# Editing a minibinder against a nuclear transport factor 2 family protein

Target, a nuclear transport factor 2 family protein from Alphaproteobacteria (possibly one domain of it): MVLERWHNFVKTKDASILDSLISEDAVFYSPVVHTPQRGDKITKTYLKAAAEVLFGNSFKYINEIHKDNHAICEFECKLDNIYINGIDIISWDNNKIITFKVMVRPLKGMLLLKDKMASILVNK

Starting minibinder, 64 residues: GFDDYSFEEQEALYEKADERIQEEVDEAKENGELKDEDEEARYKISLHLQFFGFDPDKLIEKLQ

Computed backbone of the complex, before any changes:
Amino acid sequence: MVLERWHNFVKTKDASILDSLISEDAVFYSPVVHTPQRGDKITKTYLKAAAEVLFGNSFKYINEIHKDNHAICEFECKLDNIYINGIDIISWDNNKIITFKVMVRPLKGMLLLKDKMASILVNK
Amino acid sequence: GFDDYSFEEQEALYEKADERIQEEVDEAKENGELKDEDEEARYKISLHLQFFGFDPDKLIEKLQ
């Protein structure tokens, strides 16, 4: 249910899905920024920006493990023809996401992702 | 550089950076530069990514 709704957001990029999916007290853990990013507004902002940068034609989940209210979803994609491999560690409560953590490899892919995210967030 | 600080000192630097970021966001809000919560969140994240939060050596430079 939660994971199915997350996959639907990834497929459609429909931001309205996030309004009902993300807990008011959600915490986002960036692959780049050290400190946890607390709150639903900042979490949704990260996820909407990630959708613009990552969820194009090459994006796919390649492995998925879940138990109870936790999932680990491994993804691959290309960004400007640079390979990116990462994982989304997602937890939920009461059918809403409460934590979303992203880890990314390799270093060149992570740095490109950081630059693309920063660029999108500065531009309107 | 950053590697010479203890774990506790490194965490204190990140906390100081977070405080500085929040001050920048609050000032922008007071000046009418942020129209809504979406712009506030975008600006805050951009400060983390560009200036204070991703590269420890830049963090030290910016806090000085």

The site on the target comprised a helical stretch carrying K41, I42, T45, Y46 and K48, a mostly nonpolar helical surface running from K114 to V122, and a loop containing V32, V33, H34, T35 and Q37. In the starting design, binder helix 2 lay against both helical surfaces and part of the loop, while binder helix 1 met target H34 and T35.

Nothing here was measured: the structures were computed, and every effect on binding is a prediction drawn from the modelled interface. A script chose the edits. Each variant was built on and compared with the best design so far, called the reference.

## Variant 1: E11T/Y14T

E11T/Y14T was predicted to weaken binding, so the starting design remained the reference. On binder helix 1, E11 had hydrogen-bonded to target H34, and Y14 had rested against H34 and T35. T11 made no lasting contact, T14 touched only T35, and binder D18 lost its hold on T35. The threonines may have been too short to engage this loop fully, despite new contacts from binder F2 and H48.

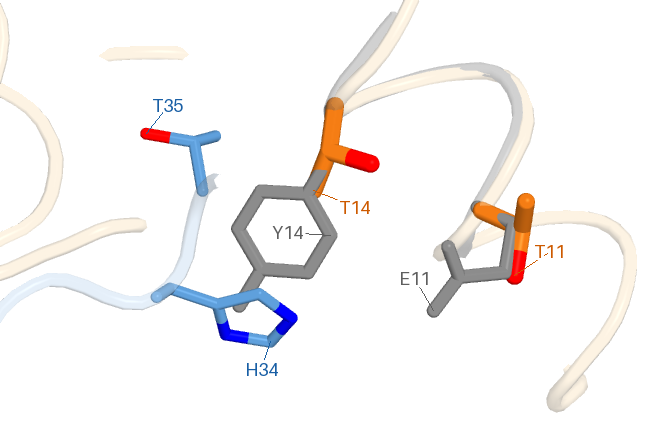
E11T/Y14T near target H34 and T35, with the old binder laid onto the new pose, old side chains in gray, new ones in orange and target residues in blue. Here and below, any dashes link polar atoms that lie close in one sampled model; the description keeps to bonds found in a majority of the models.

## Variant 2: H48N

Predicted binding weakened with H48N, and the edit was dropped. H48, on binder helix 2, had lain against target V33 and Q37. The smaller asparagine stayed on V33 and hydrogen-bonded to Q37. Elsewhere, binder F52 reached target V33 and H34, while the salt bridge from binder D38 to target K48 disappeared. This mix of gains and losses did not clearly explain the result.

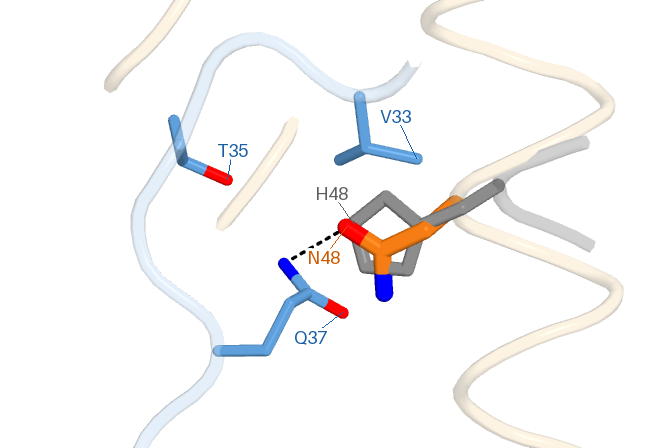
H48N beside target V33, T35 and Q37.

## Variant 3: A41T/F54M

A41T/F54M was predicted to strengthen binding and became the reference. On helix 2, binder A41 had touched only target T45, whereas threonine also reached K41 and I42. In the binder loop beyond, F54 had contacted target V32 and K114, but methionine found no stable partner.

Binder F52 gained contact with target V33 and H34, while binder D38 lost its salt bridge and binder K44 left target I42. Fuller packing by threonine is a plausible benefit, but neither edit was tried alone, so the credit belongs to the pair.

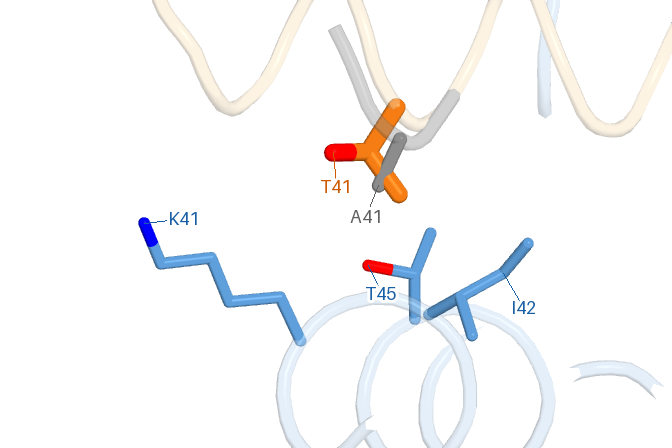
A41T with target K41, I42 and T45.

## Variant 4: I45Y

I45Y was predicted to weaken binding greatly and was discarded. Binder I45, on helix 2, had sat among target I42, T45, Y46 and L121, linking the two helical surfaces. The tyrosine variant could not be placed reliably, so its contacts were unknown. A large ring with a polar tip was probably more than this mostly nonpolar space could accommodate.

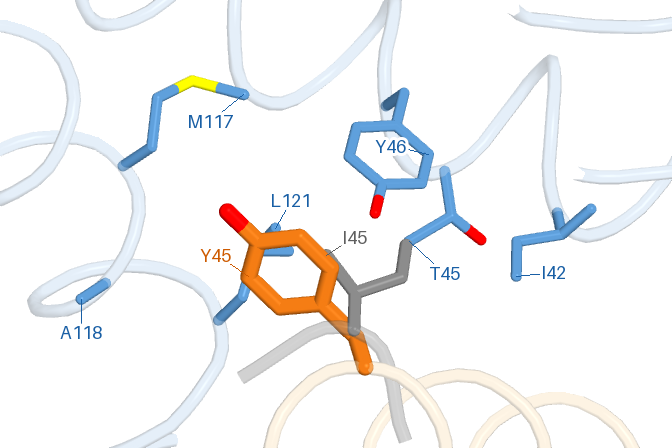
I45Y among target I42, T45, Y46, M117, A118 and L121.

## Variant 5: G53E

With G53E, modelled binding weakened, and the reference stood. G53, at the end of binder helix 2, had only grazed target V32 and K114. Glutamate formed a salt bridge with K114, and binder S46 reached target V122, but binder L49 lost target V32 and M117. The new charge pair may have been worth less than the nonpolar packing that was lost.

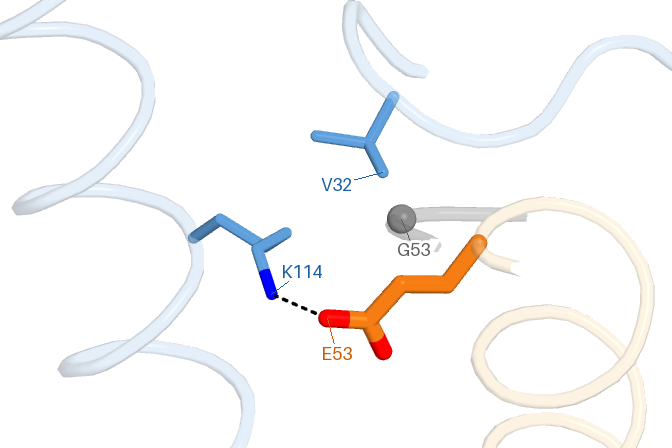
G53E next to target V32 and K114.

## Variant 6: I45K/F52M

A large predicted weakening followed I45K/F52M, and neither edit was kept. Binder I45 had contacted target I42, T45, Y46 and L121, while F52, farther along helix 2, had covered target V33 and H34. No dependable arrangement of the complex emerged. Burying a charged lysine among mostly nonpolar residues is a likely cause, though losing the aromatic ring may also have mattered.

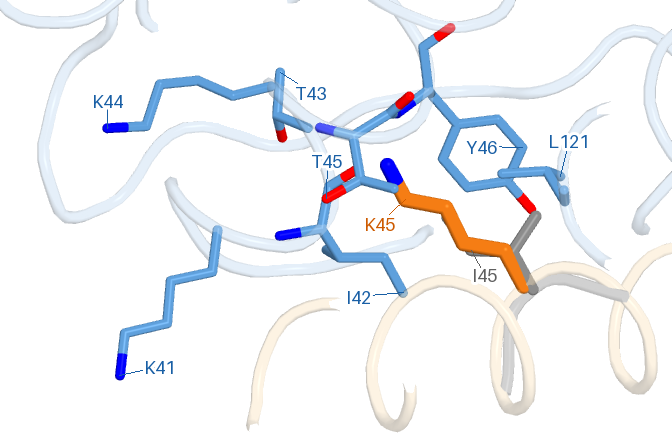
I45K laid onto the earlier design's pose, with target residues including I42, T45, Y46 and L121.

## Variant 7: L49D

L49D was predicted to weaken binding sharply and was rejected. Binder L49, one helical turn beyond I45, had nestled against target V32, M117 and A118. With aspartate, the binder's position on the target became uncertain. Removing a carboxylate from water is costly, and these nonpolar side chains presumably offered little in return.

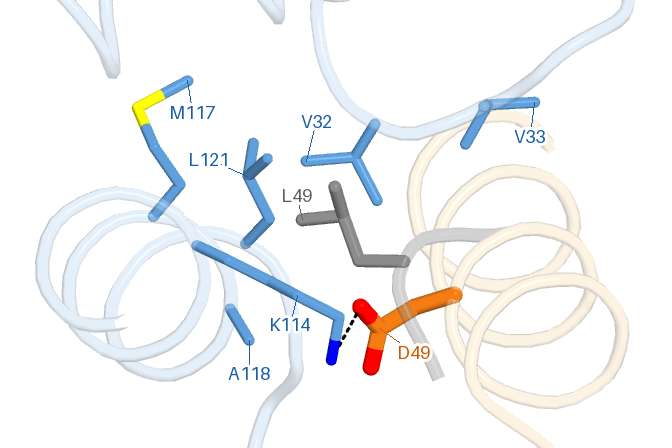
L49D facing target V32, V33, K114, M117, A118 and L121.

## Variant 8: L49V

The prediction for L49V was weaker binding, so leucine stayed. Valine gave up the contacts with target V32, M117 and A118 and touched only K114. It is nonpolar like leucine but one carbon shorter, which suggests that this binder position needed reach as well as hydrophobicity.

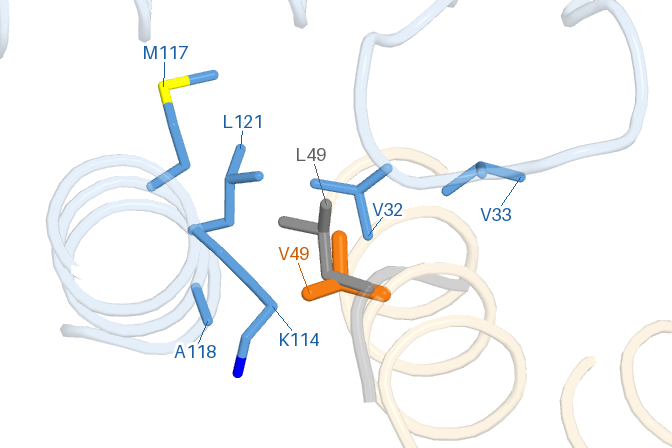
L49V with target V32, V33, K114, M117, A118 and L121.

## Variant 9: I45S

I45S weakened predicted binding and was not carried forward. Serine remained against target Y46 and L121 but lost I42 and T45. Gains elsewhere included a salt bridge from binder E39 to target K124 and a hydrogen bond from binder S46 to the backbone of target A118. These apparently could not make up for a small polar residue leaving the pocket partly empty.

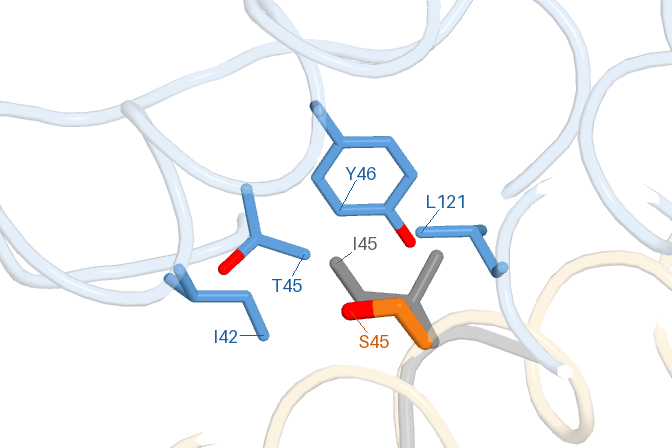
I45S amid target I42, T45, Y46 and L121.

## Variant 10: L49M

Binding was predicted to weaken with L49M, leaving the reference unchanged. Methionine kept target M117 and A118 but exchanged V32 for Y46. It had the length that valine lacked, so leucine's branched shape may have mattered too, or the more flexible methionine may have been costlier to hold in place.

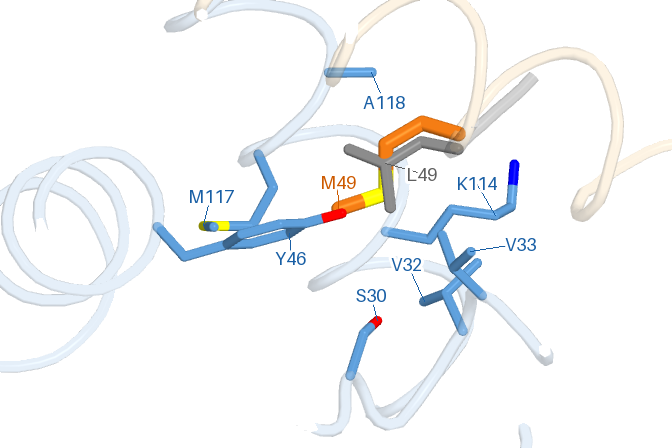
L49M near target residues including V32, Y46, M117 and A118.

## Variant 11: T41W

T41W was predicted to weaken binding, and threonine was retained. Tryptophan touched the same target residues, K41, I42 and T45, and binder D38 regained its salt bridge to target K48. The contacts did not account for the decline, although they showed that the much larger side chain found no additional partners.

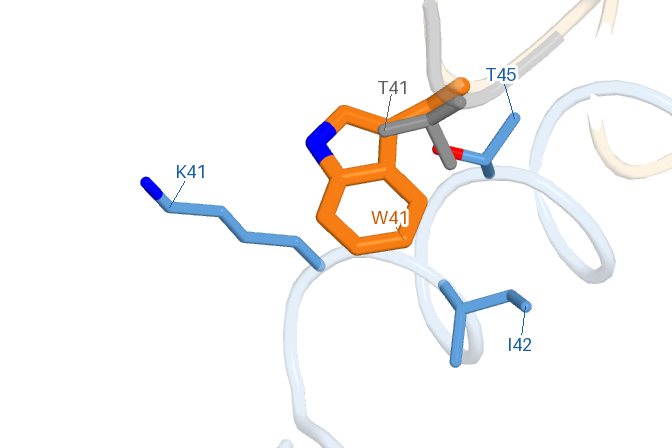
T41W alongside target K41, I42 and T45.

## Variant 12: I45V

Predicted binding strengthened with I45V, which joined A41T/F54M in the reference. Although one carbon smaller, valine kept contact with target I42, T45, Y46 and L121. Binder S46 gained a hydrogen bond to the backbone of target A118, and binder F52 reached target V32. Trimming the side chain while keeping it branched and nonpolar may have let helix 2 settle more snugly.

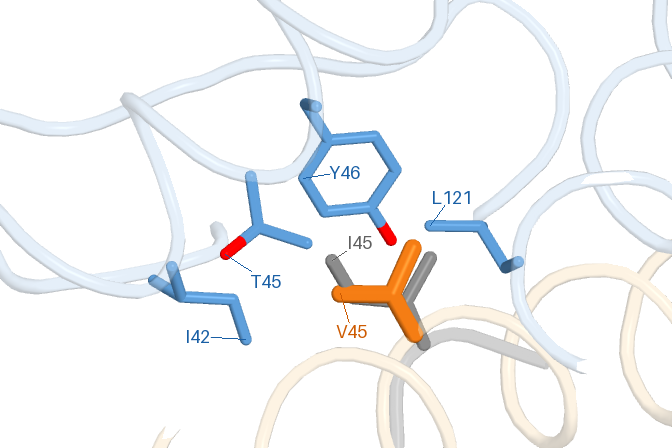
I45V surrounded by target I42, T45, Y46 and L121.

## Variant 13: L49V

L49V, now alongside V45, was again predicted to weaken binding and was dropped. In this reference, leucine had spanned target V32, K114, M117 and A118, whereas valine reached only A118. Hydrogen bonds from binder R42 and S46 to the backbone of target L121 and A118, respectively, also vanished, and binder F52 left target V32. Leucine therefore seemed to help seat its neighbours as well.

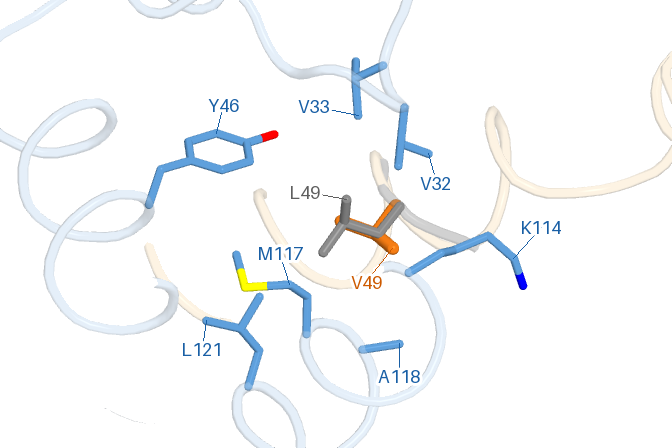
L49V with target residues including V32, K114, M117 and A118.

## Variant 14: Y14Q

Y14Q was predicted to weaken binding markedly, so tyrosine was kept. The ring of binder Y14 had leaned on target H34. Glutamine still touched H34 and added a hydrogen bond to it, but binder E11 lost its own bond to that histidine. Binder D18 also lost packing against target T35, as did binder L49 against target K114. The flexible amide may have supported this part of the interface less well than a flat aromatic ring.

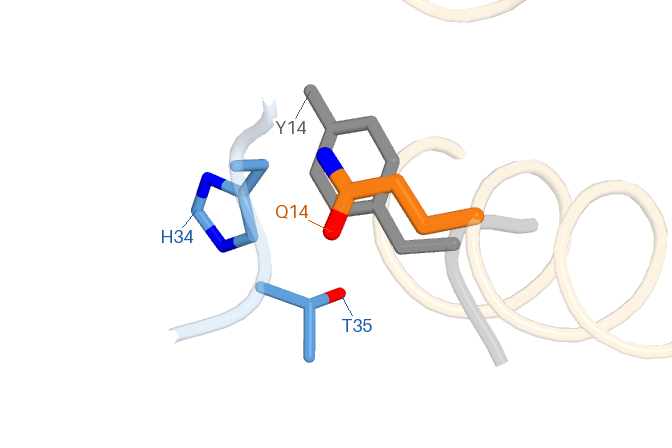
Y14Q beside target H34 and T35.

## Variant 15: E24I/S46A

E24I/S46A left predicted binding about the same and was not adopted. Position 24, on binder helix 1, had no persistent target contact with either side chain. On helix 2, S46 had hydrogen-bonded to the backbone of target A118 and touched L121, whereas alanine only brushed A118, L121 and V122. That hydrogen bond appeared dispensable, unless the two edits offset each other.

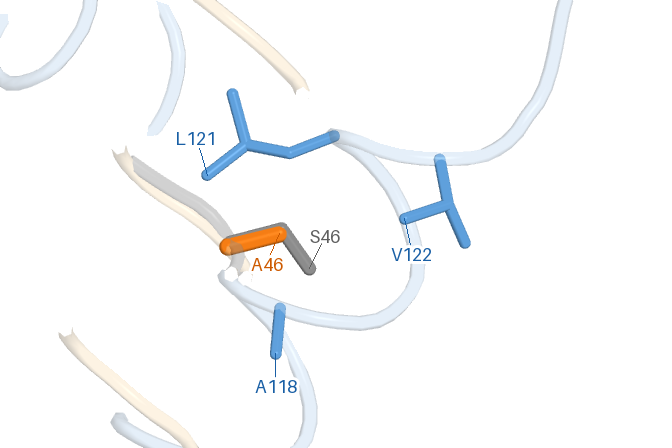
S46A near target A118, L121 and V122.

## Variant 16: E11S/R42Y

Modelled binding weakened greatly with E11S/R42Y, and both edits were discarded. Binder E11 had touched and hydrogen-bonded to target H34, which serine no longer held. On helix 2, binder R42 had hydrogen-bonded to the backbone of target I120 and L121. Tyrosine lay against target T45, L121 and K124 without those bonds, and binder S46 lost its backbone bond too. The added packing seemingly could not replace the polar contacts, though each edit's share was unresolved.

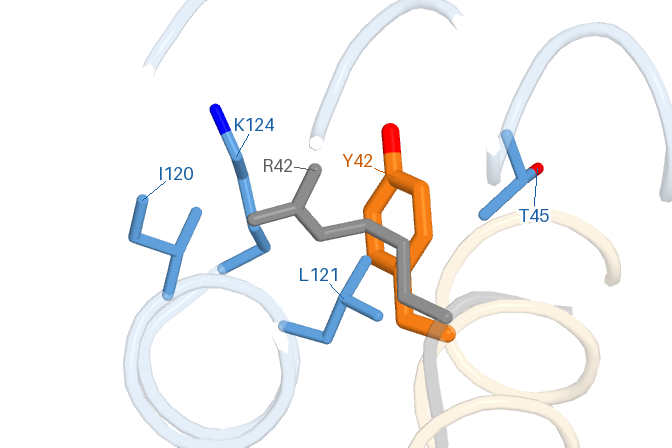
R42Y with target T45, I120, L121 and K124.

## Variant 17: H48N

H48N, this time added to A41T/I45V/F54M, was predicted to strengthen binding and entered the reference. Histidine had contacted target V33 and Q37, and asparagine kept only V33, so the contacts offered no clear reason for the gain. The same edit had been unfavourable in the starting design. The intervening edits may have shifted helix 2 enough to suit a smaller side chain here.

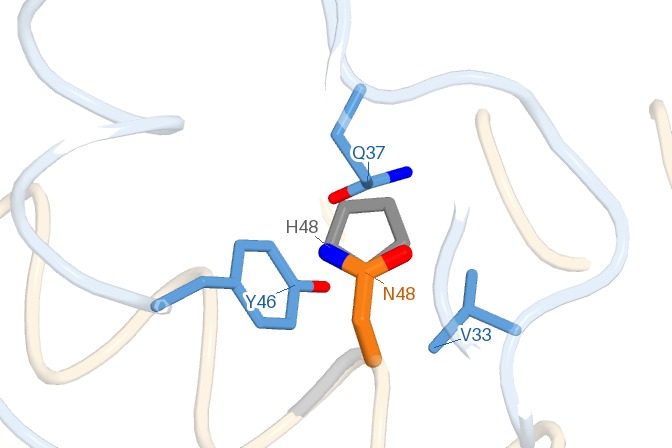
H48N next to target V33, Q37 and Y46.

## Variant 18: Y14T

Y14T on its own was predicted to weaken binding and was set aside. Threonine still touched target H34, and binder S46 gained packing against target A118, but the hydrogen bond from binder E11 to H34 was lost. The same loss had accompanied Y14Q, suggesting that the tyrosine ring helped position the histidine for E11.

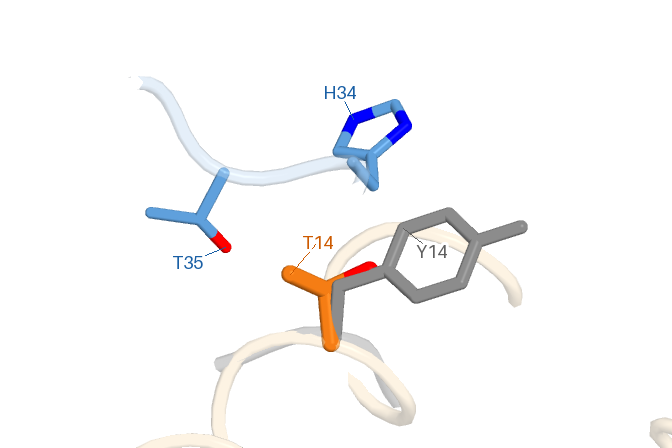
Y14T facing target H34 and T35.

## Variant 19: E11L/R42M

For E11L/R42M, computed binding was weaker, and the reference held. Leucine at binder position 11 only skimmed target H34. Methionine at position 42 rested on target L121 and K124 but lacked arginine's bonds to the I120 and L121 backbone. Binder S46 also lost its bond to target A118. Neither nonpolar side chain could supply the original hydrogen bonds, a likely cause, although the two edits were not separated.

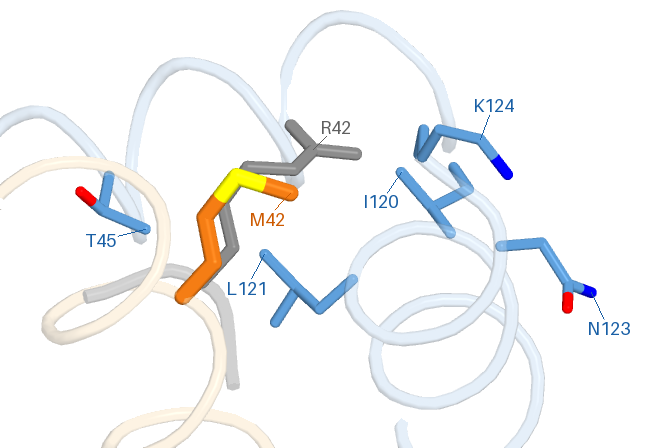
R42M among target T45, I120, L121, N123 and K124.

## The final design: A41T/I45V/H48N/F54M

The best design overall was variant 17, which carried A41T/I45V/H48N/F54M. It was predicted to bind far more strongly than the starting design, and its interface was modelled with confidence.

Final sequence: GFDDYSFEEQEALYEKADERIQEEVDEAKENGELKDEDEETRYKVSLNLQFFGMDPDKLIEKLQ

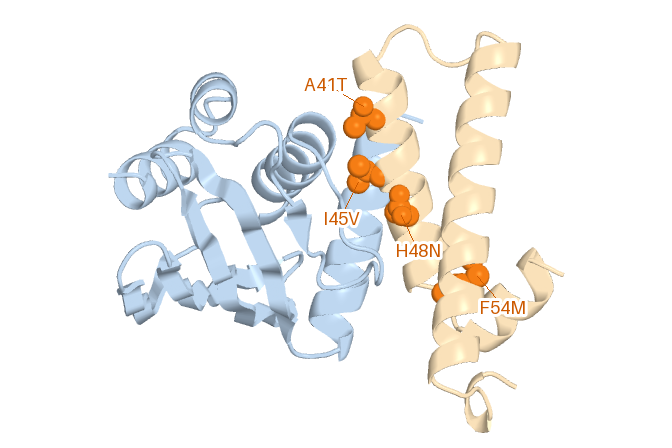
The whole final complex, with the target in pale blue, the binder in pale orange and side chains that differ from the start as orange spheres.

## What this target wants from a binder

The predictions favored a closely fitted nonpolar core on binder helix 2. Position 45 did best with a compact, branched valine against target I42, T45, Y46 and L121. Position 49 preferred leucine, which in the final design reached target V32, Y46, K114, M117 and A118. Around this core, binder F52 covered target V32, V33 and H34, and binder T41, introduced together with M54, met target I42 and T45. Asparagine at binder position 48 was favored only after the other edits were in place.

At the edges, the predictions favored keeping the aromatic Y14 and hydrogen-bonding E11 of the binder on target H34, and binder R42 bonded to the backbone of target I120 and L121. The evidence for E11 and R42 came only from paired edits. Binder D18 bonded to target T35 and binder E37 paired with target K41, but neither was varied.

The predictions argued against charge in the core, a bulky or small polar residue at binder position 45, a shorter or unbranched one at 49, tryptophan at 41, and removal of the ring at 14. An added salt bridge or hydrogen bond did not rescue variants that gave up nonpolar packing at positions 45 or 49.